# A nanobody against a Chloroflexota carrier domain-containing protein

The starting design is a nanobody (VHH) with no reliably predicted position on its target, a carrier domain-containing protein from Chloroflexota. All structures and binding effects described here are computed, and none has been measured.

Target sequence: MTEIENKIRKFLSENFILSEQADQLSPSDSFLEKGIIDSTGILELVFFVEDQFNVQIDTAEVLPENFDSIQNLSAYIRRKQGAG

Starting nanobody: EVQLVESGGGLVEAGGSLRLSCVASGLTFSEASMAWFRQVPGQEREFVSHIVSFVSSTYYADSVKGRFTISRDNAKNAMYLQMNELKPDDTAVYYCAASKRVSGSFDDPSKYDFWGQGTQVTVSS

Predicted structure:
């Protein structure tokens, strides 16, 4: 389990769900469909990513393919860190 | 060239309502973070409300929560601030602000790249 994924799970357990639930969440599980995070919570997730990983997030990039699962979010973060 | 143009300000008695509008050109609001700020002369700009186009969520300063409603109309490339139950303390110049980036510091004026000229709101007792 990657360092990025660990930080995401920690954030979820601190803000939205219990630690046991965060640990059991599949990397591909949809945050919105599973009811883990609502649409307002997606914005909180964006703020977390900006702060924790020191990346600049374009509003146009806040899409389900980037933000709606641990797997998608981890891949997005790696792309932003690699792009600069 | 990005331009933001506010309108709808004016003089209103306490307890009254106003609706501010902000129309953009050169920037597509559906792809932006948008906010309202206000300023009393001699003071720093104060955060009022924030909306991001990709979610239905909004944020408000505690002083306006429950009285003001921010909204948008993407077809008109416009943002609105419905101000109800106005108080003399709401008197200020209101500014529309926007950014192509999203930030957790949405209440910080330095996070916004584009600003309107402002519209005066005056609330009399």
């Amino acid at each position: 389990m990657t360092e990025i994924e660990n930080k995401i799970r920690k954030f979820l357990s601190e803000n939205f769900i219990l630690s046991e639930q965060a640990d059991q969440l599949s990397p591909s599980d949809s945050f919105l469909e599973k009811g883990i995070i609502d649409s307002t919570g997606i914005l909180e997730l964006v703020f977390f990513v900006e702060d924790q990983f020191n990346v600049q997030i374009d509003t146009a990039e806040v899409l389900p393919e980037n933000f709606d699962s641990i797997q998608n979010l981890s891949a997005y973060i790696r792309r932003k860190q690699g792009a600069g | 060239e990005v331009q933001l143009v506010e309108s709808g300000g004016g003089l209103v008695e306490a307890g009254g309502s106003l609706r501010l509008s902000c129309v953009a050109s050169g920037l597509t609001f559906s792809e932006a973070s948008m906010a309202w700020f206000r300023q009393v002369p001699g003071q720093e700009r104060e955060f009022v409300s924030h909306i991001v186009s990709f979610v239905s969520s909004t944020y408000y300063a505690d002083s306006v929560k429950g009285r003001f409603t921010i909204s948008r109309d993407n077809a008109k490339n416009a943002m609105y601030l419905q101000m109800n139950e106005l108080k003399p303390d709401d008197t200020a110049v209101y500014y529309c602000a926007a950014s192509k980036r999203v930030s957790g510091s949405f209440d910080d004026p330095s996070k916004y790249d584009f600003w309107g000229q402002g519209t005066q709101v005056t609330v009399s007792s």

Residues are numbered sequentially along each chain, not by an antibody scheme. Mutations always belong to the binder, and each mutant is built on the running best and compared with it.

## 1. S56→G + S103→D

With S56→G + S103→D, the binder's predicted hold on the target loosens. CDR2 loses a hydroxyl and CDR3 gains a negative charge, but neither parent nor mutant docks reliably, so no contact explains the decline.

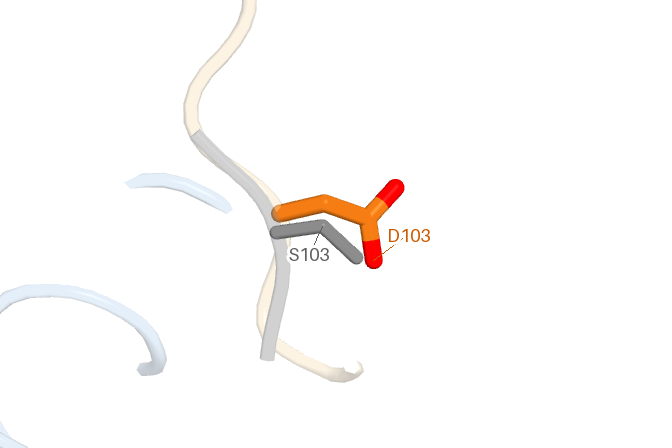
S103→D, with the old binder laid onto the new pose, the old side chain gray and the new orange; target residues, blue elsewhere, are too distant to appear. Here and below, any dashes link polar atoms that lie close in one sampled model; the text counts only contacts that most of the models share.

## 2. G104→L + S110→E

The predicted effect of G104→L + S110→E is unfavorable for binding. CDR3 trades a flexible glycine for a bulky hydrophobic residue and acquires a carboxylate. The binder still finds no definite site.

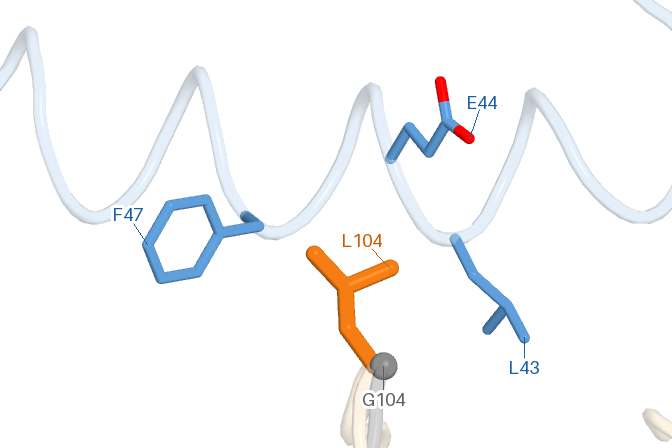
G104→L near target L43, E44 and F47, with the old binder laid onto the new pose.

## 3. Y59→Q + G104→L

Y59→Q + G104→L is a predicted regression from the running best. The same leucine now accompanies an amide in place of a CDR2 aromatic ring. Leucine at 104 is common to two setbacks, but without a dependable pose it is only a suspect.

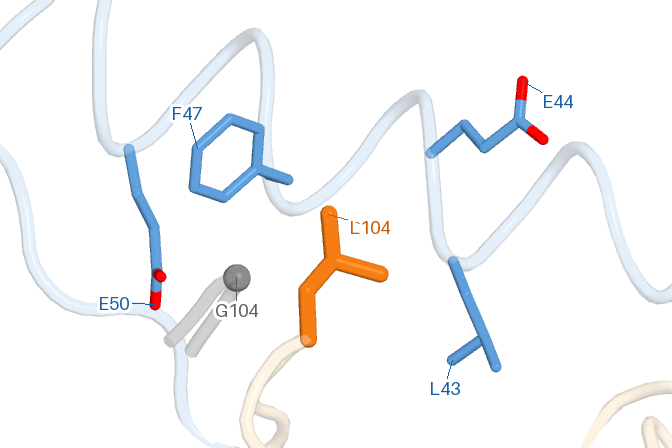
G104→L near target L43, E44, F47 and E50.

## 4. Y59→L + R101→F + G104→P

With Y59→L + R101→F + G104→P, the modelled hold weakens. All three replacements are nonpolar, and proline also restricts the CDR3 backbone. Placement remains uncertain, and their separate effects cannot be told apart.

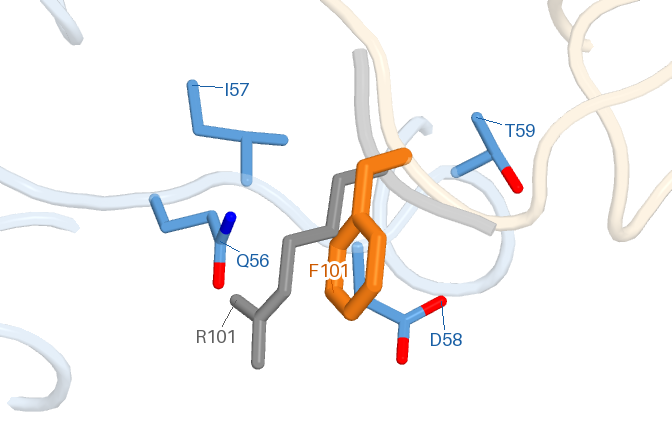
R101→F near target Q56, I57, D58 and T59.

## 5. A32→Y + S103→T + F106→Y

A32→Y + S103→T + F106→Y is computed to be unfavorable for binding. CDR1 gains an aromatic ring, while CDR3 gains a methyl and a hydroxyl. The added bulk yields no settled interface to interpret.

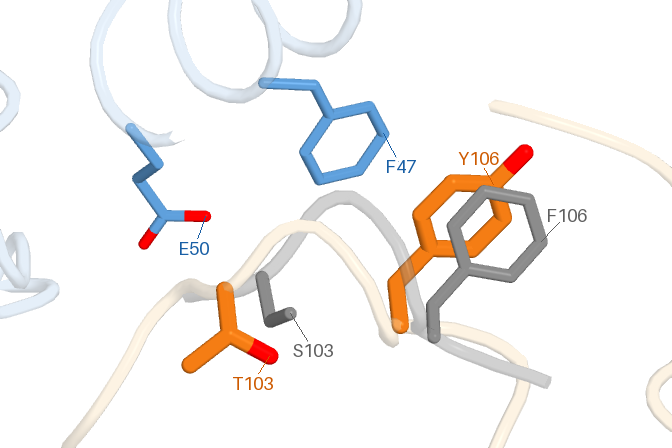
S103→T + F106→Y near target F47 and E50.

## 6. E31→T + A32→S + G104→D

E31→T + A32→S + G104→D is predicted to fall behind the running best. CDR1 takes on small hydroxyl side chains and loses a negative charge, while CDR3 gains one. Docking is again unresolved, and the starting design remains the running best.

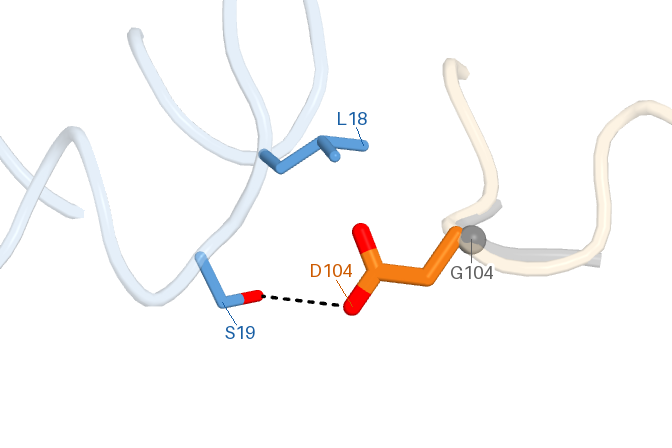
G104→D near target L18 and S19, with the old binder laid onto the new pose.

## 7. S56→T + G104→S

With S56→T + G104→S, the predicted hold tightens, and a credible pose emerges. In CDR3, S104 rests against F47 on a target helix, hydrogen-bonds to target E50 and D51, and also reaches E50 through its backbone. In CDR2, T56 only grazes target T40.

Serine plausibly suits this spot because it is small enough to sit beside an aromatic ring and can donate a hydrogen bond to a carboxylate. Glycine, leucine, proline and aspartate lack such a side-chain donor. The contacts thus point toward S104, although neither mutation is tested alone. Both are carried forward.

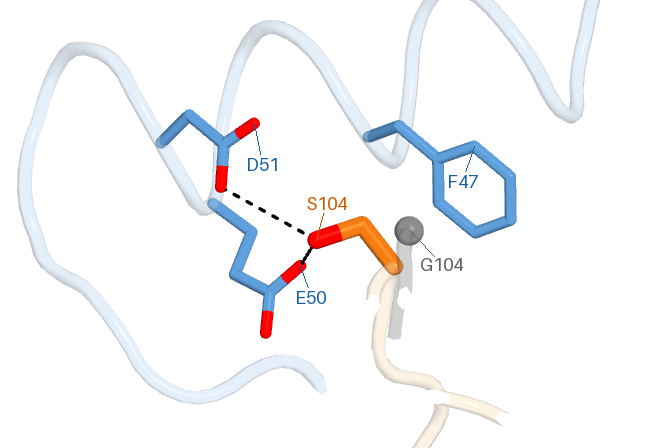
G104→S with target F47, E50 and D51.

## 8. Y59→L + R101→Y

The predicted effect of Y59→L + R101→Y is favorable for binding. Binder L59 lies against target L43, as the tyrosine did. Binder Y101 keeps the arginine's hydrogen bond and packing with target Q56, and extends along that loop to I57 and D58. Binder V102 gains a backbone hydrogen bond to target T59, while binder V55 leaves target L43.

A flat ring may cover this loop better than a flexible arginine. Mutant 4 also had L59 and a ring at 101 yet fared poorly, perhaps because it carried proline at 104. Both mutations are kept.

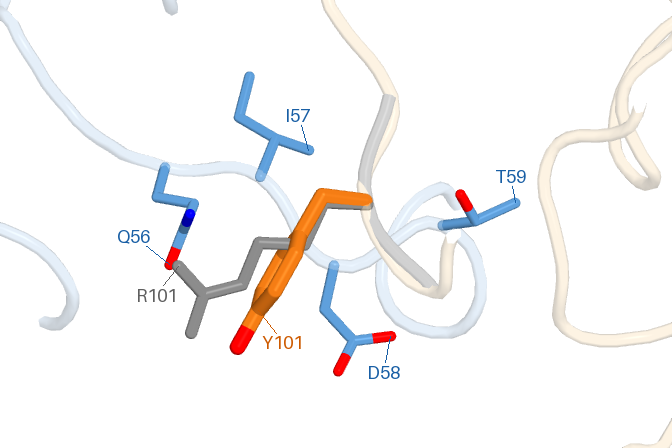
R101→Y with target Q56, I57, D58 and T59.

## 9. M34→L + Y101→R

M34→L + Y101→R is a large predicted regression from the running best. The restored arginine hydrogen-bonds to target Q56 but gives up the tyrosine's packing along Q56, I57 and D58. In CDR2, F54 also parts from target L43, V46 and T59.

Binder residue 34 has no consistent target contact in either form. It usually points into a nanobody's core, so an indirect effect on the loops may share responsibility.

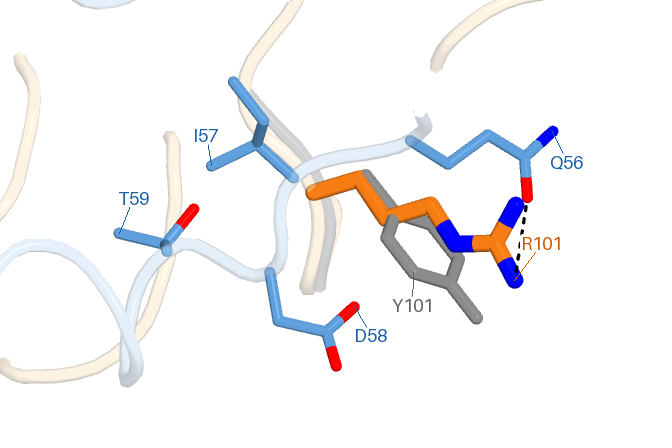
Y101→R with target Q56, I57, D58 and T59.

## 10. A32→T + L59→W + F106→M

With A32→T + L59→W + F106→M, the hold is expected to loosen. Each replacement keeps its predecessor's partner: binder T32 brushes target T59, binder W59 meets target L43, and binder M106 meets target F47. Elsewhere, binder V55 loses target S39. Tryptophan may be too bulky, or methionine a poorer match for an aromatic ring, but such similar contacts leave the cause open.

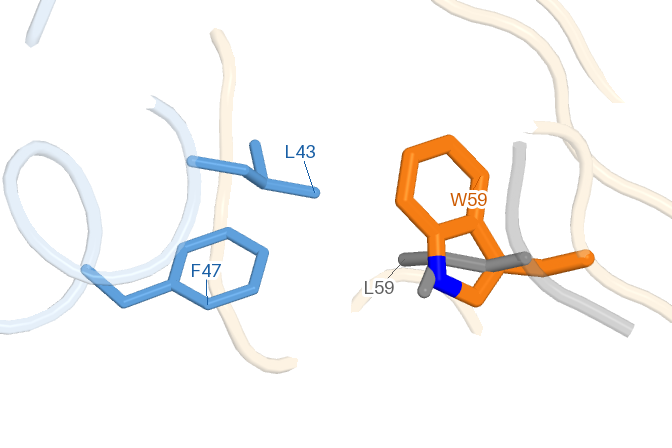
L59→W with target L43 and F47.

## 11. F29→L + V55→T + S57→T

F29→L + V55→T + S57→T is a predicted improvement on the running best. Where binder V55 leaned on target S39 and I42, T55 hydrogen-bonds to the backbone of target S39 and sits against target L43. Binder residue 57 shifts from target T40 to L43 as well. Binder residue 29 makes no lasting contact before or after.

Threonine offers both a hydroxyl and a methyl, which seems apt where exposed loop backbone adjoins a hydrophobic helix face. No mutation can be credited separately, and all three are carried forward.

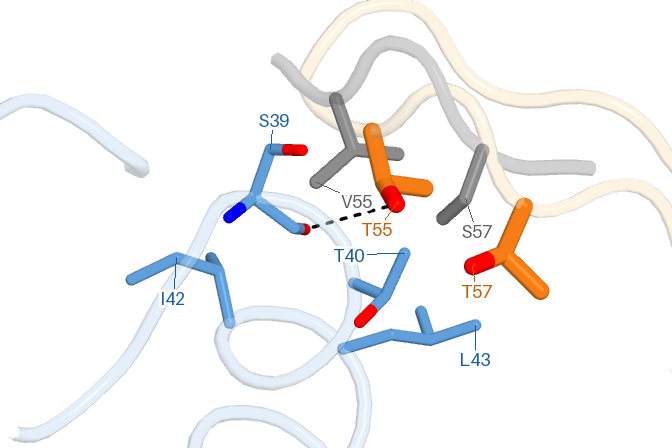
V55→T + S57→T with target S39, T40, I42 and L43.

## 12. A32→E + T55→Q

A32→E + T55→Q is predicted to fall far behind the running best. Binder Q55 still touches target S39, but lacks the threonine's hydrogen bond there and its contact with target L43. Neighbouring F54 slides from target L43, V46 and T59 to target L63 and P64.

Binder E32, like alanine, only skims target T59. The longer glutamine may be displacing CDR2, though the added charge could also contribute.

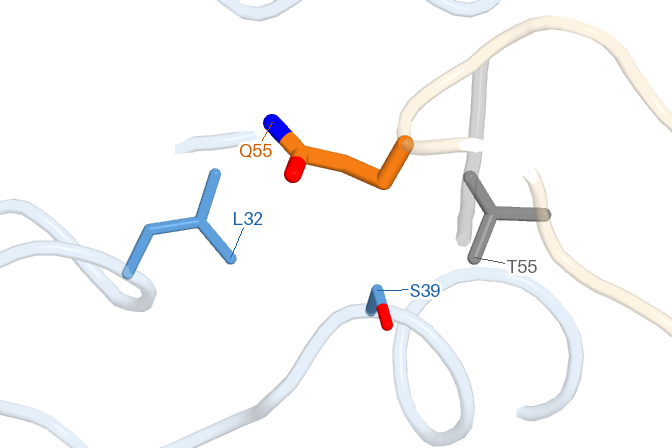
T55→Q near target L32 and S39, with the old binder laid onto the new pose.

## 13. T55→R + V102→L

With T55→R + V102→L, the predicted hold loosens sharply, and the binder can no longer be placed reliably. In the running best, T55 bonds to the backbone of target S39, while binder V102 nestles against target V46 and I57 and makes backbone hydrogen bonds to target I57 and T59. Both replacements are longer and lack β-branching, so either might prevent these close approaches.

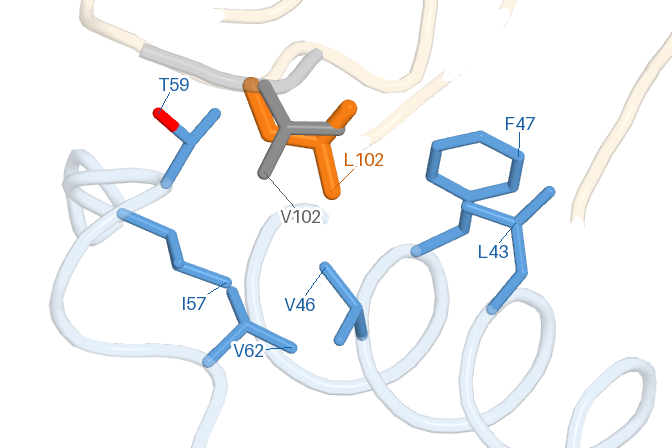
V102→L with target L43, V46, F47, I57, T59 and V62.

## 14. E31→K + Y101→R

The computed effect of E31→K + Y101→R is unfavorable for binding. Binder E31 rested on target A60, whereas K31 scarcely reaches target T59. Binder R101 retains packing with target Q56 and I57, hydrogen-bonds to Q56 and forms a salt bridge with target D58.

However, binder K100 loses its own salt bridge to that aspartate, and binder V102 loses its backbone bond to target T59. The new ion pair appears merely to replace an existing one.

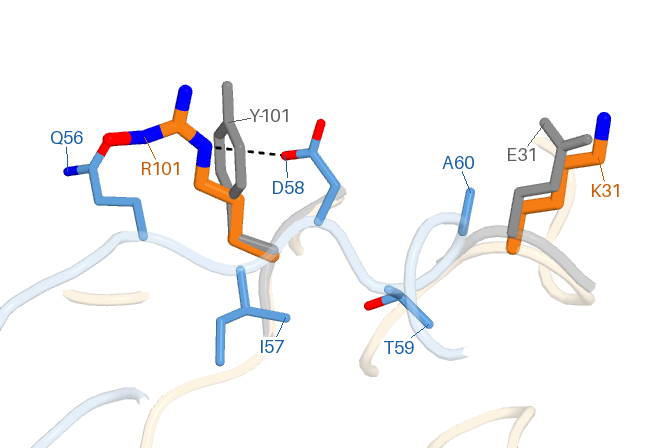
E31→K + Y101→R with target Q56, I57, D58, T59 and A60.

## 15. S53→G + F54→Y + K100→S

S53→G + F54→Y + K100→S is a steep predicted regression. Binder F54 sat among target I42, L43, V46, T59 and V62, but Y54 lies against target L63 instead, perhaps because its hydroxyl is costly to bury in that largely nonpolar pocket. Binder S100 keeps the backbone bonds to target T59 but forfeits the salt bridge to target D58. Binder residue 53 stays marginal.

Binder T55 also loses target S39 and L43. New contacts from binder V52 to target L43 and binder V102 to target F47 apparently fail to compensate.

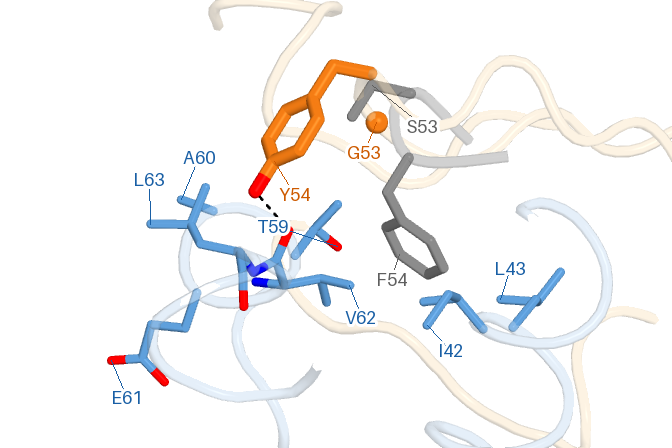
S53→G + F54→Y with target I42, L43, T59, V62, L63 and their neighbours.

## 16. F54→L + L59→Y

With F54→L + L59→Y, the modelled hold weakens greatly. Binder L54 touches target T59, A60 and V62 but misses the helical I42, L43 and V46 that phenylalanine reached. Binder Y59 keeps the contact with target L43. Although binder V52 and V102 gain packing, T55 loses target S39 and L43, and binder K100 loses its salt bridge.

Hydrophobicity alone seems insufficient at 54, where the ring probably bridges helix and loop. The returning tyrosine may add to the cost.

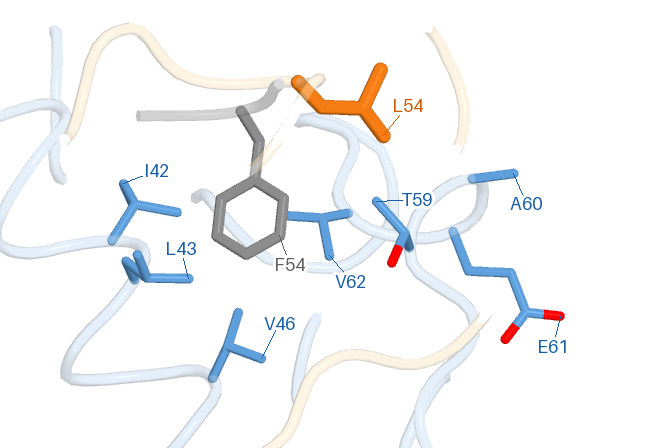
F54→L with target I42, L43, V46, T59, A60, E61 and V62.

## 17. F54→L + L59→A + S104→D

F54→L + L59→A + S104→D is predicted to be strongly unfavorable for binding, and no dependable pose survives. The CDR2 mutations shrink side chains that covered target L43. Aspartate at 104 puts a negative charge where serine hydrogen-bonded to target E50. Lost packing and charge repulsion are both plausible causes.

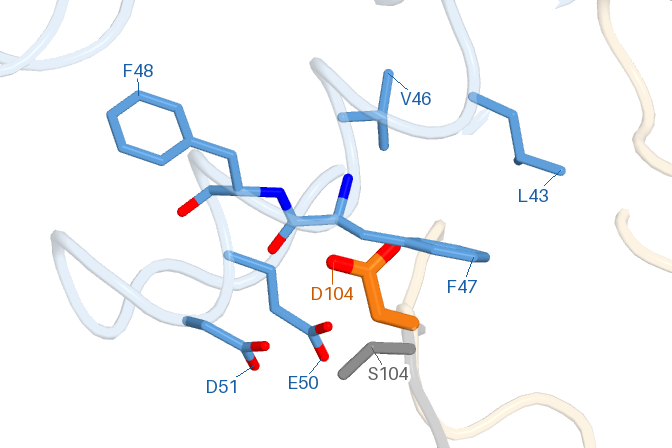
S104→D near target F47, E50, D51 and their neighbours, with the mutant laid onto the earlier design's pose.

## 18. F54→E + S103→R

F54→E + S103→R is a major predicted regression, leaving the binder without a clear site. In the previous pose, glutamate at 54 would have to bury a charge among mostly nonpolar target residues. Binder S103 hydrogen-bonded to target E50; arginine could in principle pair with that acid, but it does not rescue this mutant.

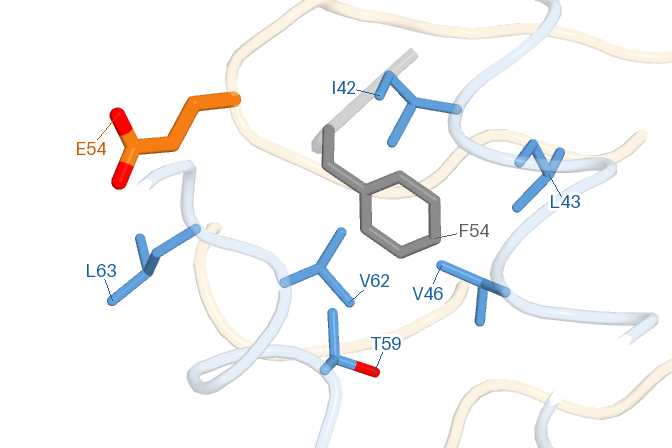
F54→E with target I42, L43, V46, T59, V62 and L63.

## 19. S53→Y + S103→L

With S53→Y + S103→L, the predicted hold slackens drastically and the pose becomes uncertain. Leucine's side chain cannot replace the hydrogen bond from binder S103 to target E50. Tyrosine adds a large ring where binder S53 only brushed target T59, and might crowd the interface.

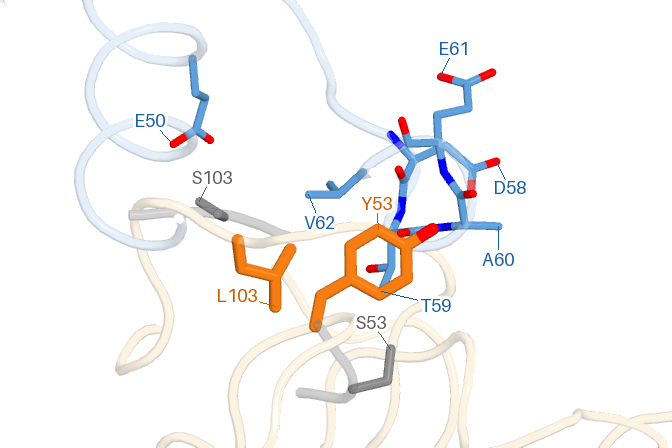
S53→Y + S103→L near target E50 and D58 through V62, with the mutant laid onto the earlier design's pose.

## The final design

The best design overall is mutant 11, which carries F29→L + V55→T + S56→T + S57→T + Y59→L + R101→Y + G104→S. Its predicted binding is far better than that of the start, and its interface is modelled with moderate confidence.

Final nanobody: EVQLVESGGGLVEAGGSLRLSCVASGLTLSEASMAWFRQVPGQEREFVSHIVSFTTTTLYADSVKGRFTISRDNAKNAMYLQMNELKPDDTAVYYCAASKYVSSSFDDPSKYDFWGQGTQVTVSS

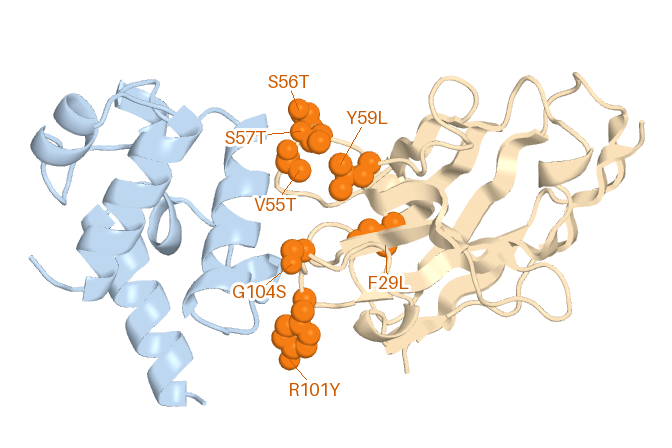
The final complex, with the target pale blue, the binder pale orange and side chains that differ from the start as orange spheres.

## What this target wants from a binder

The predictions favor a binder that spans the target's helical face from I42 to E50 and its loop from Q56 to V62. Because mutations always came in groups, preferences at single positions are inferences.

In CDR2, they favor phenylalanine at 54 to fill the pocket between helix and loop, and threonine at 55 to bond to the backbone of target S39. Medium-sized side chains, threonine at 57 and leucine at 59, cover target L43.

In CDR3, they favor lysine at 100 for target D58, tyrosine at 101 along the loop, and a compact valine at 102, with the backbone of this stretch bonded to target I57 and T59. Serines at 103 and 104 supply small donors for target E50, while binder S104 and F106 cover target F47.

They disfavor a smaller, hydroxylated or charged replacement for binder F54, long side chains at 55, arginine at 101, and bulky or acidic residues at 103 and 104.